Researcher: The target is an aldo/keto reductase family oxidoreductase from the Terrabacteria group. Its site comprises a strand and the surrounding helices and loops, and the binder is a 65-residue minibinder.

Target sequence: MLARLDTDYIDLLLLHQQFGDYMTAYQNMEKAVAEGKVRSIGLSNFESERLEEVLEAATIKPAALQVECHSYYQQDELKKRIAPYGTIIESWYPLGHGDNALLNEPLFLNLADKYGKTPAQIILRWHIQAGNAVFPRSLHHLDENIAIFDFSLTDEEMNQIKHLDKGTRYFTMTLEEQERAMGSWKPAD

Starting binder: LRIRPRHSRRPPRTLNGGTIDPRHAYEVLVDDGNVIAIEFQAYFRAASGELVPLIAILRARPSDL

Computed backbone of the complex, before any changes:
Amino acid sequence: MLARLDTDYIDLLLLHQQFGDYMTAYQNMEKAVAEGKVRSIGLSNFESERLEEVLEAATIKPAALQVECHSYYQQDELKKRIAPYGTIIESWYPLGHGDNALLNEPLFLNLADKYGKTPAQIILRWHIQAGNAVFPRSLHHLDENIAIFDFSLTDEEMNQIKHLDKGTRYFTMTLEEQERAMGSWKPAD
Amino acid sequence: LRIRPRHSRRPPRTLNGGTIDPRHAYEVLVDDGNVIAIEFQAYFRAASGELVPLIAILRARPSDL
Repeated sequence: MLARLDTDYIDLLLLHQQFGDYMTAYQNMEKAVAEGKVRSIGLSNFESERLEEVLEAATIKPAALQVECHSYYQQDELKKRIAPYGTIIESWYPLGHGDNALLNEPLFLNLADKYGKTPAQIILRWHIQAGNAVFPRSLHHLDENIAIFDFSLTDEEMNQIKHLDKGTRYFTMTLEEQERAMGSWKPAD
Repeated sequence: LRIRPRHSRRPPRTLNGGTIDPRHAYEVLVDDGNVIAIEFQAYFRAASGELVPLIAILRARPSDL
């Protein structure tokens, strides 16, 4: 099923990866904001020192940094790095990978029962209270189930979730491996 | 800045004339409404001819669905 889209502007434009001439690309994204073609700009996958290079040089600071972030990989150090610039994390894989480990975590099952919610709703509420933006990637969940603004997790419950942080991510490529892999990111003809 | 939909099956087009596959749409959490975000692979063409990948995200209007 295909739909057509006709628009004169973009709501959010992200610099996809920290490779190539990313500084010139970001400067042109800033220009697109100034010209009214793009409402907001940000970064994706910038976790090396190149993150600070962009953040410090930017005239329009990135609104968001899209990276892997979930309750097993909470990104506390990255949040400290971006906070001075007003940049927030936009969580990629906010409910974890497809193995459902987070959705079956006993803490989330217990909180889901306590609040009359699903584990997914608990995890999404945690992201909001942690200061993350989320794109849950499911039309059915957002259209039918996502009622996360009518309850709040307590400070103790947030602290319990903090202890789930394992520092374990699904995407473990080194910077060198990522740079080599960039050659496979080509437009479809 | 030139944007080219990566997930548009055919034909490749500009953003204003692009073809959208609803299977790549995302819902965005907002205070008082349903918002469908649509993601495109885009590129900035550097002076060297190098393509720098971007992600373009836009709010779908009801007429787009």

How do they meet?

Modeller: Binder residues 53 to 57 pair backbone to backbone with the target between Asp11 and His16. Every structure here, and every gain, loss or tie, is computed rather than measured. Each step is compared with the incumbent, the best design so far.

Researcher: What about binder leucine 29 to methionine, alanine 46 to histidine and isoleucine 57 to phenylalanine?

Modeller: Leu29 rests against target Val134 and Leu142, Ala46 grazes target Asp21, and Ile57 lies on target Leu12 and Leu14. Computed binding goes down, and the starting design stays. The variant has no reliable placement. Crowding at the paired strand is possible, but no substitution can be singled out.

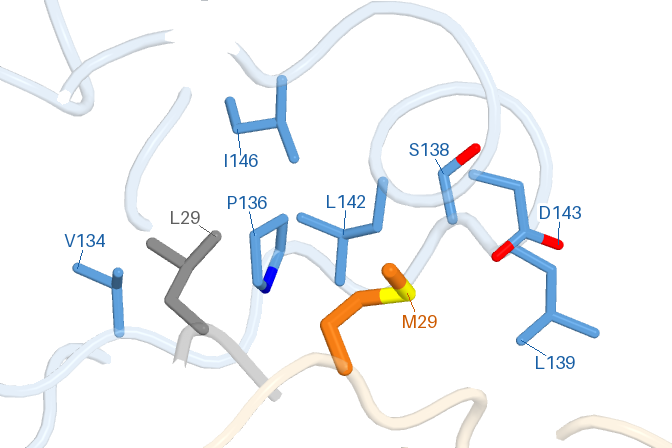
Leucine 29 to methionine, overlaid on the earlier pose, with the old side chain gray, the new one orange and target residues, including Val134 and Leu142, blue. Here and below, any dashes link polar atoms that lie close in one sampled model; the discussion ignores those that don't recur across predictions.

Researcher: And aspartate 21 to alanine with arginine 61 to glutamate?

Modeller: Neither binder residue touches the target consistently. The pair is expected to enhance affinity and is carried forward. The binder shifts, but neither new side chain makes a lasting contact, so the contacts leave the gain unexplained.

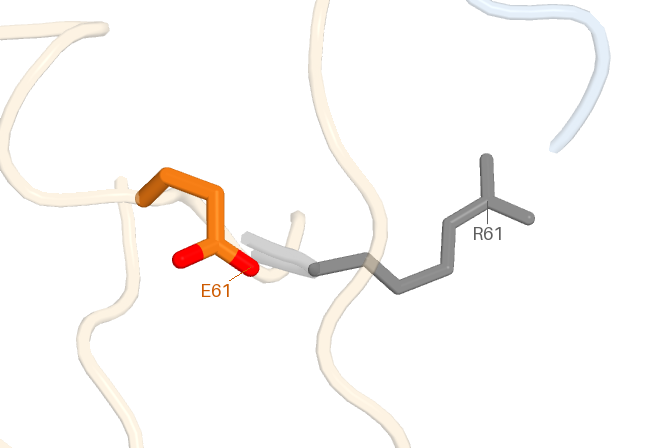
Arginine 61 to glutamate, with the old binder overlaid on the new pose and no target residue close by.

Researcher: Valine 28 to tyrosine and leucine 58 to serine?

Modeller: Val28 touches target Phe135, and Leu58 now meets target Met1 and Ile10. Computed binding is about level, so the incumbent stays. Tyr28 keeps the Phe135 contact and hydrogen-bonds to target Glu90, while Ser58 only skims the target. A gain may offset lost packing.

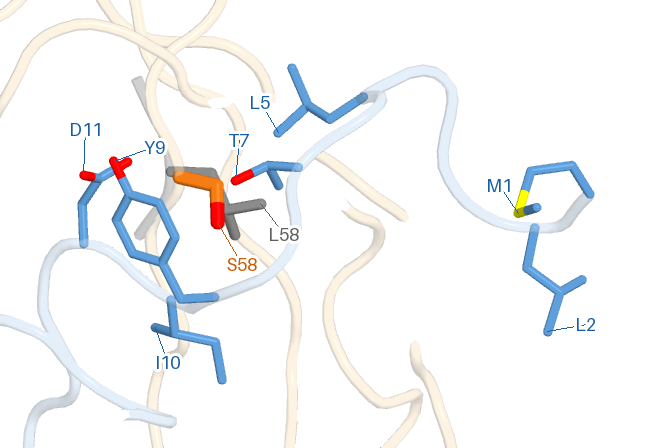
Leucine 58 to serine, near target Met1, Tyr9 and Ile10.

Researcher: What of leucine 15 to phenylalanine and glutamate 61 to arginine?

Modeller: Leu15 sits against target Ile10 and Leu13, while Glu61 has no regular partner. Predicted affinity hardly moves, and neither is kept. In a shifted pose, Phe15 loses those contacts and Arg61 grazes target Asp6, suggesting that Leu15's packing is dispensable.

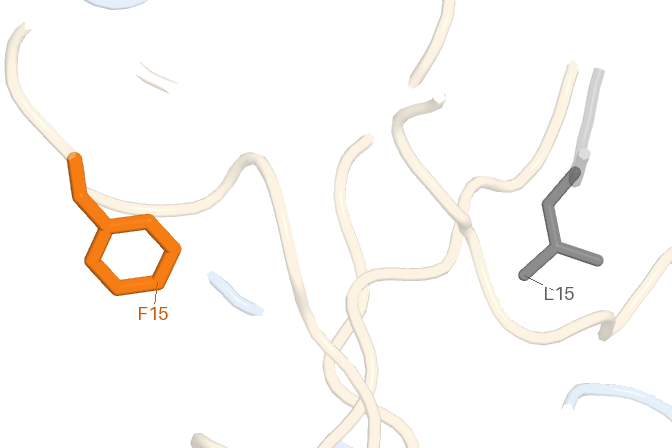
Leucine 15 to phenylalanine, with the old binder overlaid on the new pose and no target residue close by.

Researcher: Suppose leucine 15 to phenylalanine comes with leucine 58 to serine.

Modeller: Both leucines touch target Ile10. Computed binding stays much the same, as does the incumbent. Phe15 reaches target Leu13 and Ala32, and Ser58 hydrogen-bonds to the backbone of target Tyr9, perhaps an even trade for the old hydrophobic contacts.

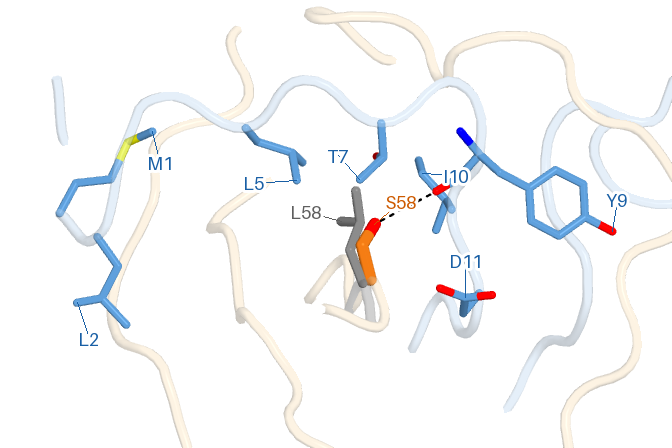
Leucine 58 to serine, beside target Tyr9, Ile10 and Asp11.

Researcher: Asparagine 16 to leucine and proline 53 to serine?

Modeller: Binder Asn16 has no stable contact, while Pro53 both packs against target His16 and pairs with its backbone. Computed binding goes down sharply, so both are dropped. No dependable pose emerges. Proline's rigid ring may shape this end of the strand, although the other substitution could contribute.

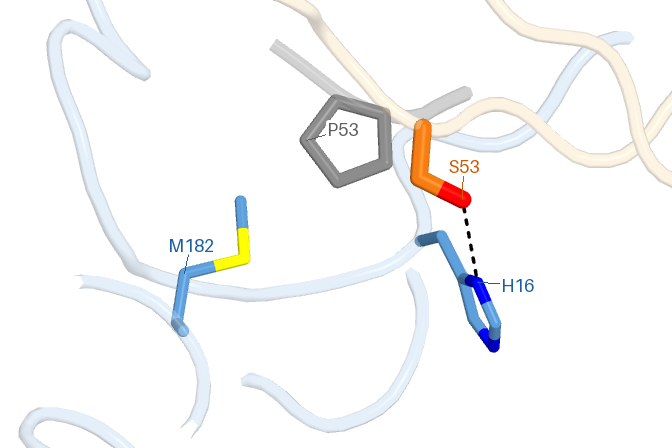
Proline 53 to serine, with target His16 and Met182.

Researcher: How about histidine 24 to aspartate, isoleucine 57 to serine and leucine 58 to serine?

Modeller: His24 brushes target Arg137, Ile57 covers target Leu12 and Leu14, and Leu58 meets target Met1 and Ile10. This step is expected to reduce affinity and is set aside. Ser57 keeps the backbone pairing and adds a hydrogen bond to Leu12, but loses the packing, and binder Ile55 leaves Leu14. Since Ser58 is tolerated in other steps, lost hydrophobic cover at 57 is the likelier cause.

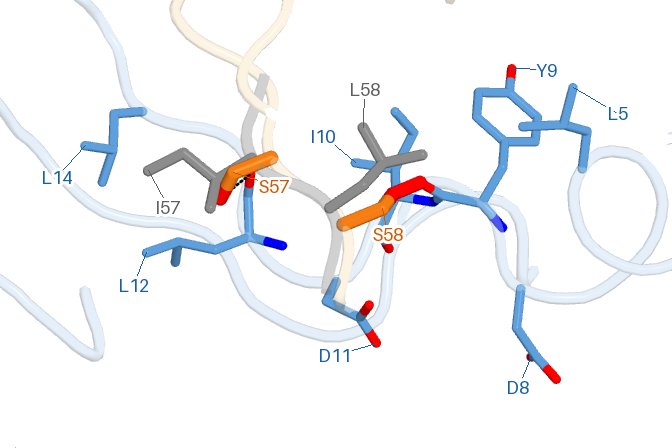
Isoleucine 57 to serine and leucine 58 to serine, with target Ile10, Leu12 and Leu14.

Researcher: Leucine 15 to phenylalanine, glycine 18 to isoleucine and leucine 58 to serine?

Modeller: The leucines share target Ile10, and Gly18 makes no lasting contact. Computed binding goes up, and all three enter the incumbent. Ile18 nestles against target Leu13, Asn28 and Met29, Phe15 moves to target Ala32, Lys37 and Val38, and Ser58 bonds to target Tyr9's backbone. The other two substitutions are neutral as a pair, so Ile18 makes the difference here, probably by filling space between the target's strand and helix.

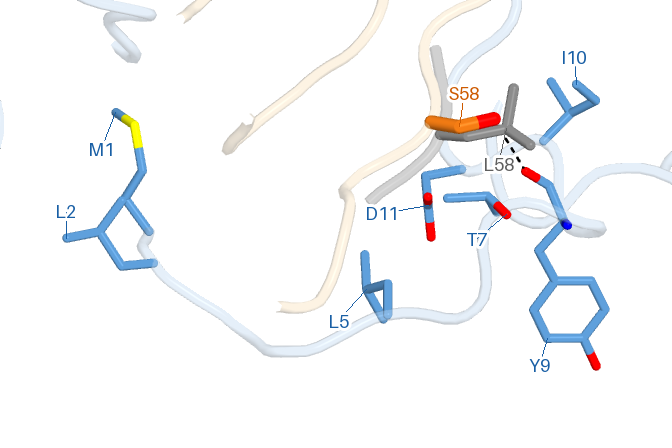
Leucine 58 to serine, among target Leu5, Tyr9 and Ile10.

Researcher: And asparagine 16 to histidine with glutamate 61 to arginine?

Modeller: Asn16 now touches target Asn28, while Glu61 remains free. Expected affinity is essentially unchanged, and neither is adopted. The new histidine also reaches target Lys31 and hydrogen-bonds to target Glu35, but such polar contacts may do little more than replace water.

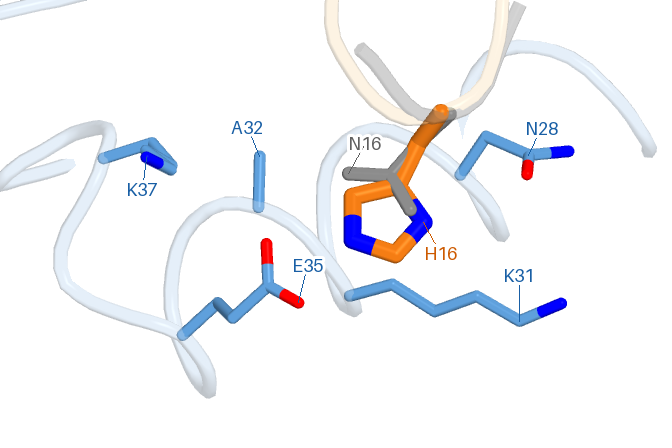
Asparagine 16 to histidine, with target Asn28, Lys31 and Glu35.

Researcher: Tyrosine 26 to phenylalanine, phenylalanine 44 to valine and glutamate 61 to alanine?

Modeller: Of these, only Phe44 steadily touches the target, at Thr24, Ala25 and Asn28. A large fall in computed binding leaves the incumbent in place. The variant cannot be placed with confidence. Valine may be too short to cover that helix, though its effect is not isolated.

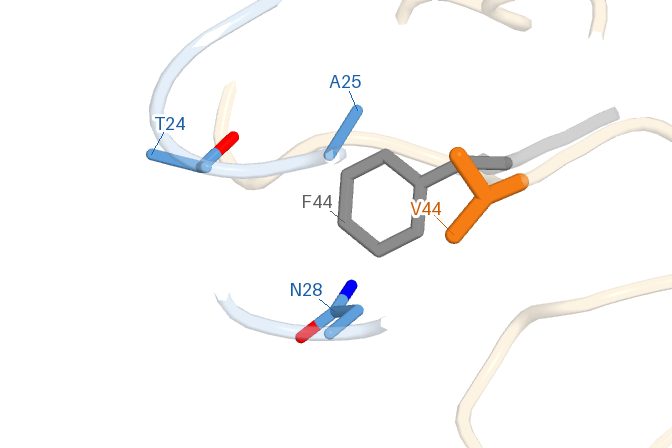
Phenylalanine 44 to valine, with target Thr24, Ala25 and Asn28.

Researcher: What about leucine 1 to methionine and glutamate 50 to glutamine?

Modeller: Leu1 grazes target Leu139 and His140, and Glu50 touches target Gly20 and bonds to target Asp21's backbone. Computed binding holds steady, so neither is retained. The methionine stays peripheral and Gln50 keeps both contacts, suggesting that the charge is unnecessary.

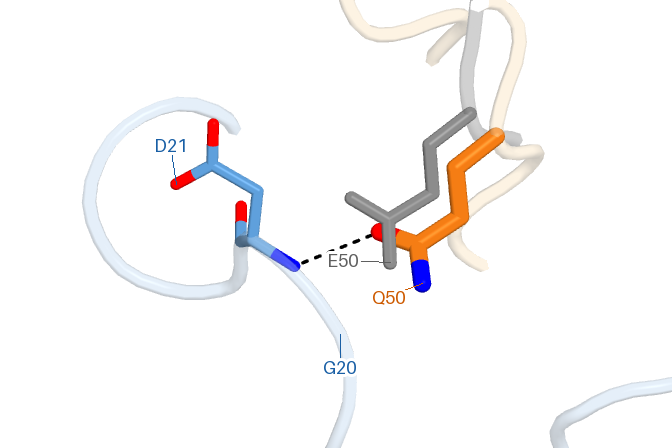
Glutamate 50 to glutamine, with target Gly20 and Asp21.

Researcher: Histidine 24 to arginine and leucine 51 to phenylalanine?

Modeller: His24 has no regular partner, and Leu51 lies on target Trp185 and Pro187. Predicted affinity is similar, and the incumbent stands. Arg24 just reaches the target's tail, while Phe51 keeps leucine's contacts and adds target Lys186. Leucine apparently covers enough already.

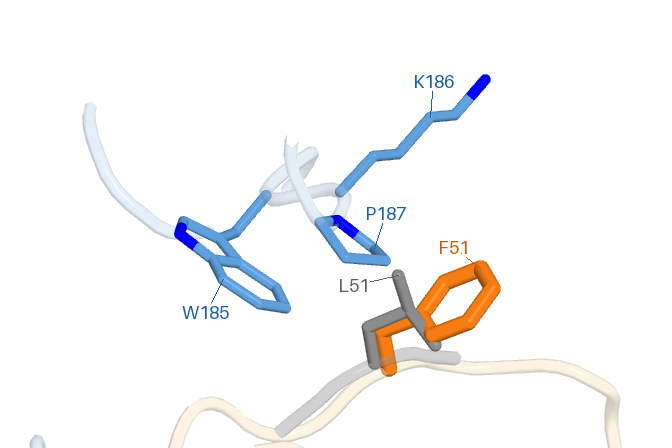
Leucine 51 to phenylalanine, with target Trp185, Lys186 and Pro187.

Researcher: Phenylalanine 44 to tyrosine with glutamate 61 to arginine?

Modeller: Phe44 covers target Thr24, Ala25 and Asn28, and Glu61 is unengaged. There is no appreciable change in computed binding, so neither carries forward. Tyr44 preserves the packing and hydrogen-bonds to Asn28, suggesting that the ring matters more than the hydroxyl.

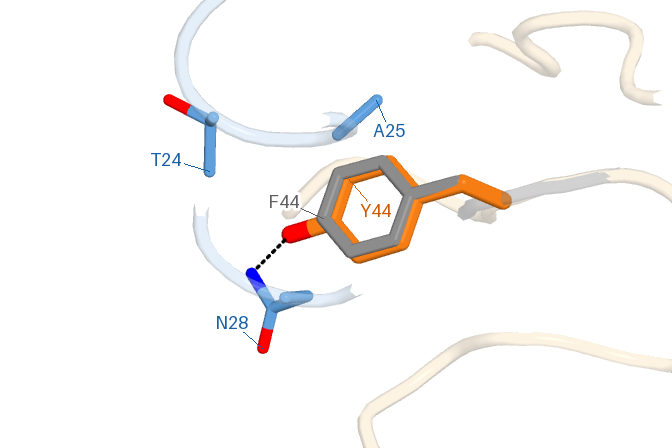
Phenylalanine 44 to tyrosine, with target Thr24, Ala25 and Asn28.

Researcher: How about isoleucine 18 to proline and valine 52 to lysine?

Modeller: Ile18 contacts target Leu13, Asn28 and Met29, and Val52 touches target Ala25. The pair is expected to reduce affinity greatly and is discarded. No trustworthy pose results. Proline could disrupt its strand, lysine could bury a charge against the target helix, or both.

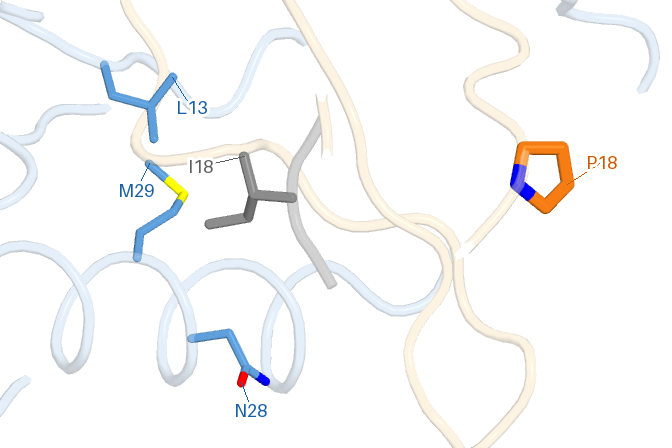
Isoleucine 18 to proline, overlaid on the earlier pose, with target Leu13, Asn28 and Met29.

Researcher: Leucine 51 to valine, proline 53 to leucine and proline 62 to aspartate?

Modeller: Leu51 meets target Trp185 and Pro187, Pro53 meets target His16, Met182 and Trp185, and Pro62 has no lasting contact. Computed binding goes down, and the incumbent remains. Val51 loses Trp185, while Leu53 keeps its backbone bond but loses Met182. A poorer fit at either position could be responsible.

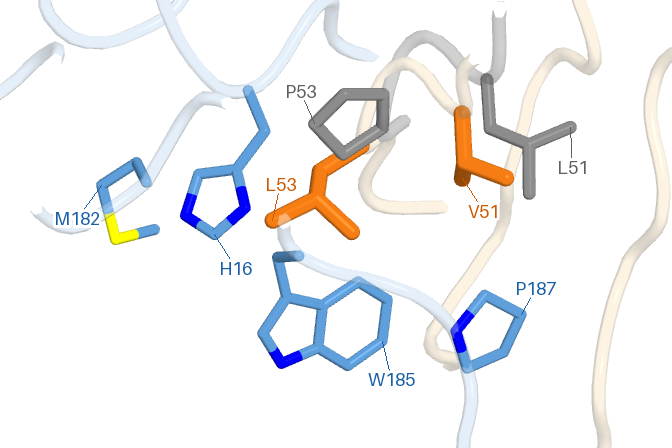
Proline 53 to leucine and leucine 51 to valine, with target His16, Met182, Trp185 and Pro187.

Researcher: Tyrosine 43 to arginine and alanine 46 to leucine?

Modeller: Tyr43 rests on target Trp185 and Pro187, and Ala46 skims target Asp21. This step is expected to reduce affinity and is not kept. Leu46 gains target Thr24 and Ala25, but Arg43 disengages and binder Ile18 slips off target Leu13 and Met29. Lost aromatic packing or displacement by the larger leucine may explain it.

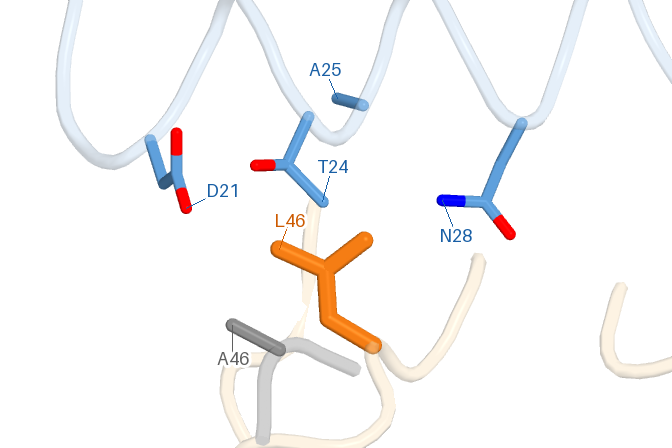
Alanine 46 to leucine, with target Asp21, Thr24 and Ala25.

Researcher: And valine 28 to tyrosine with valine 30 to aspartate?

Modeller: Neither valine has a steady contact in the incumbent. Computed binding goes up, and both substitutions are kept. Tyr28 lies against target Phe135 and Pro136, Asp30 grazes target His141, and the shifted binder brings Ile36 onto His141 and Phe40 onto target Ile10. Aromatic packing may help, but Tyr28 also appears in a neutral step, so it cannot take sole credit.

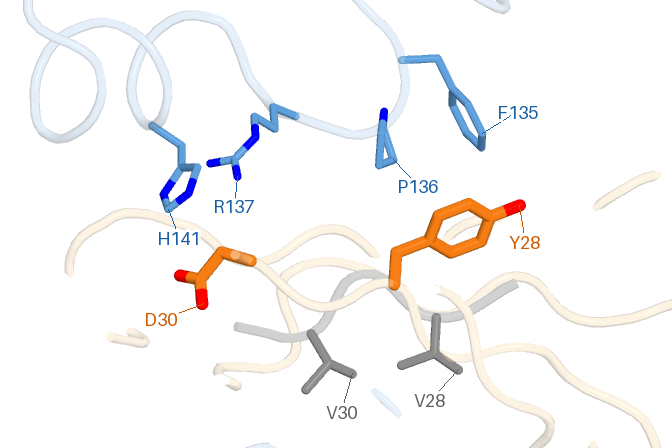
Valine 28 to tyrosine and valine 30 to aspartate, with target Phe135, Pro136 and His141.

Researcher: Which design is best overall?

Modeller: That one, with computed binding far above the start. It carries Phe15, Ile18, Ala21, Tyr28, Asp30, Ser58 and Glu61.

Its sequence: LRIRPRHSRRPPRTFNGITIAPRHAYEYLDDDGNVIAIEFQAYFRAASGELVPLIAISRAEPSDL

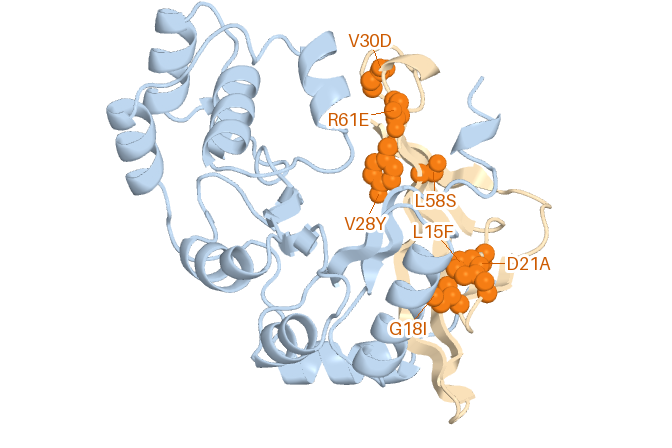
The final complex, with the target pale blue, the binder pale orange and side chains that differ from the start as orange spheres.

Researcher: What does this target want from a binder?

Modeller: The predictions favor a binder strand paired with target Asp11 to His16, with proline at 53 and hydrophobic side chains at 54, 55 and 57. Against the neighboring target helix, they favor isoleucine at 18, an aromatic ring at 44 and valine at 52. Target Trp185 and Pro187 suit tyrosine at 43 and leucine or phenylalanine at 51, while binder Tyr28, accompanied by Asp30, suits the loop around target Phe135.

They disfavor variants that shrink these packing residues, put charge at 43 or 52, place proline at 18 or remove it from 53, although those warnings come from combined substitutions. Extra hydrogen bonds from binder positions 16 and 44 bring little predicted benefit.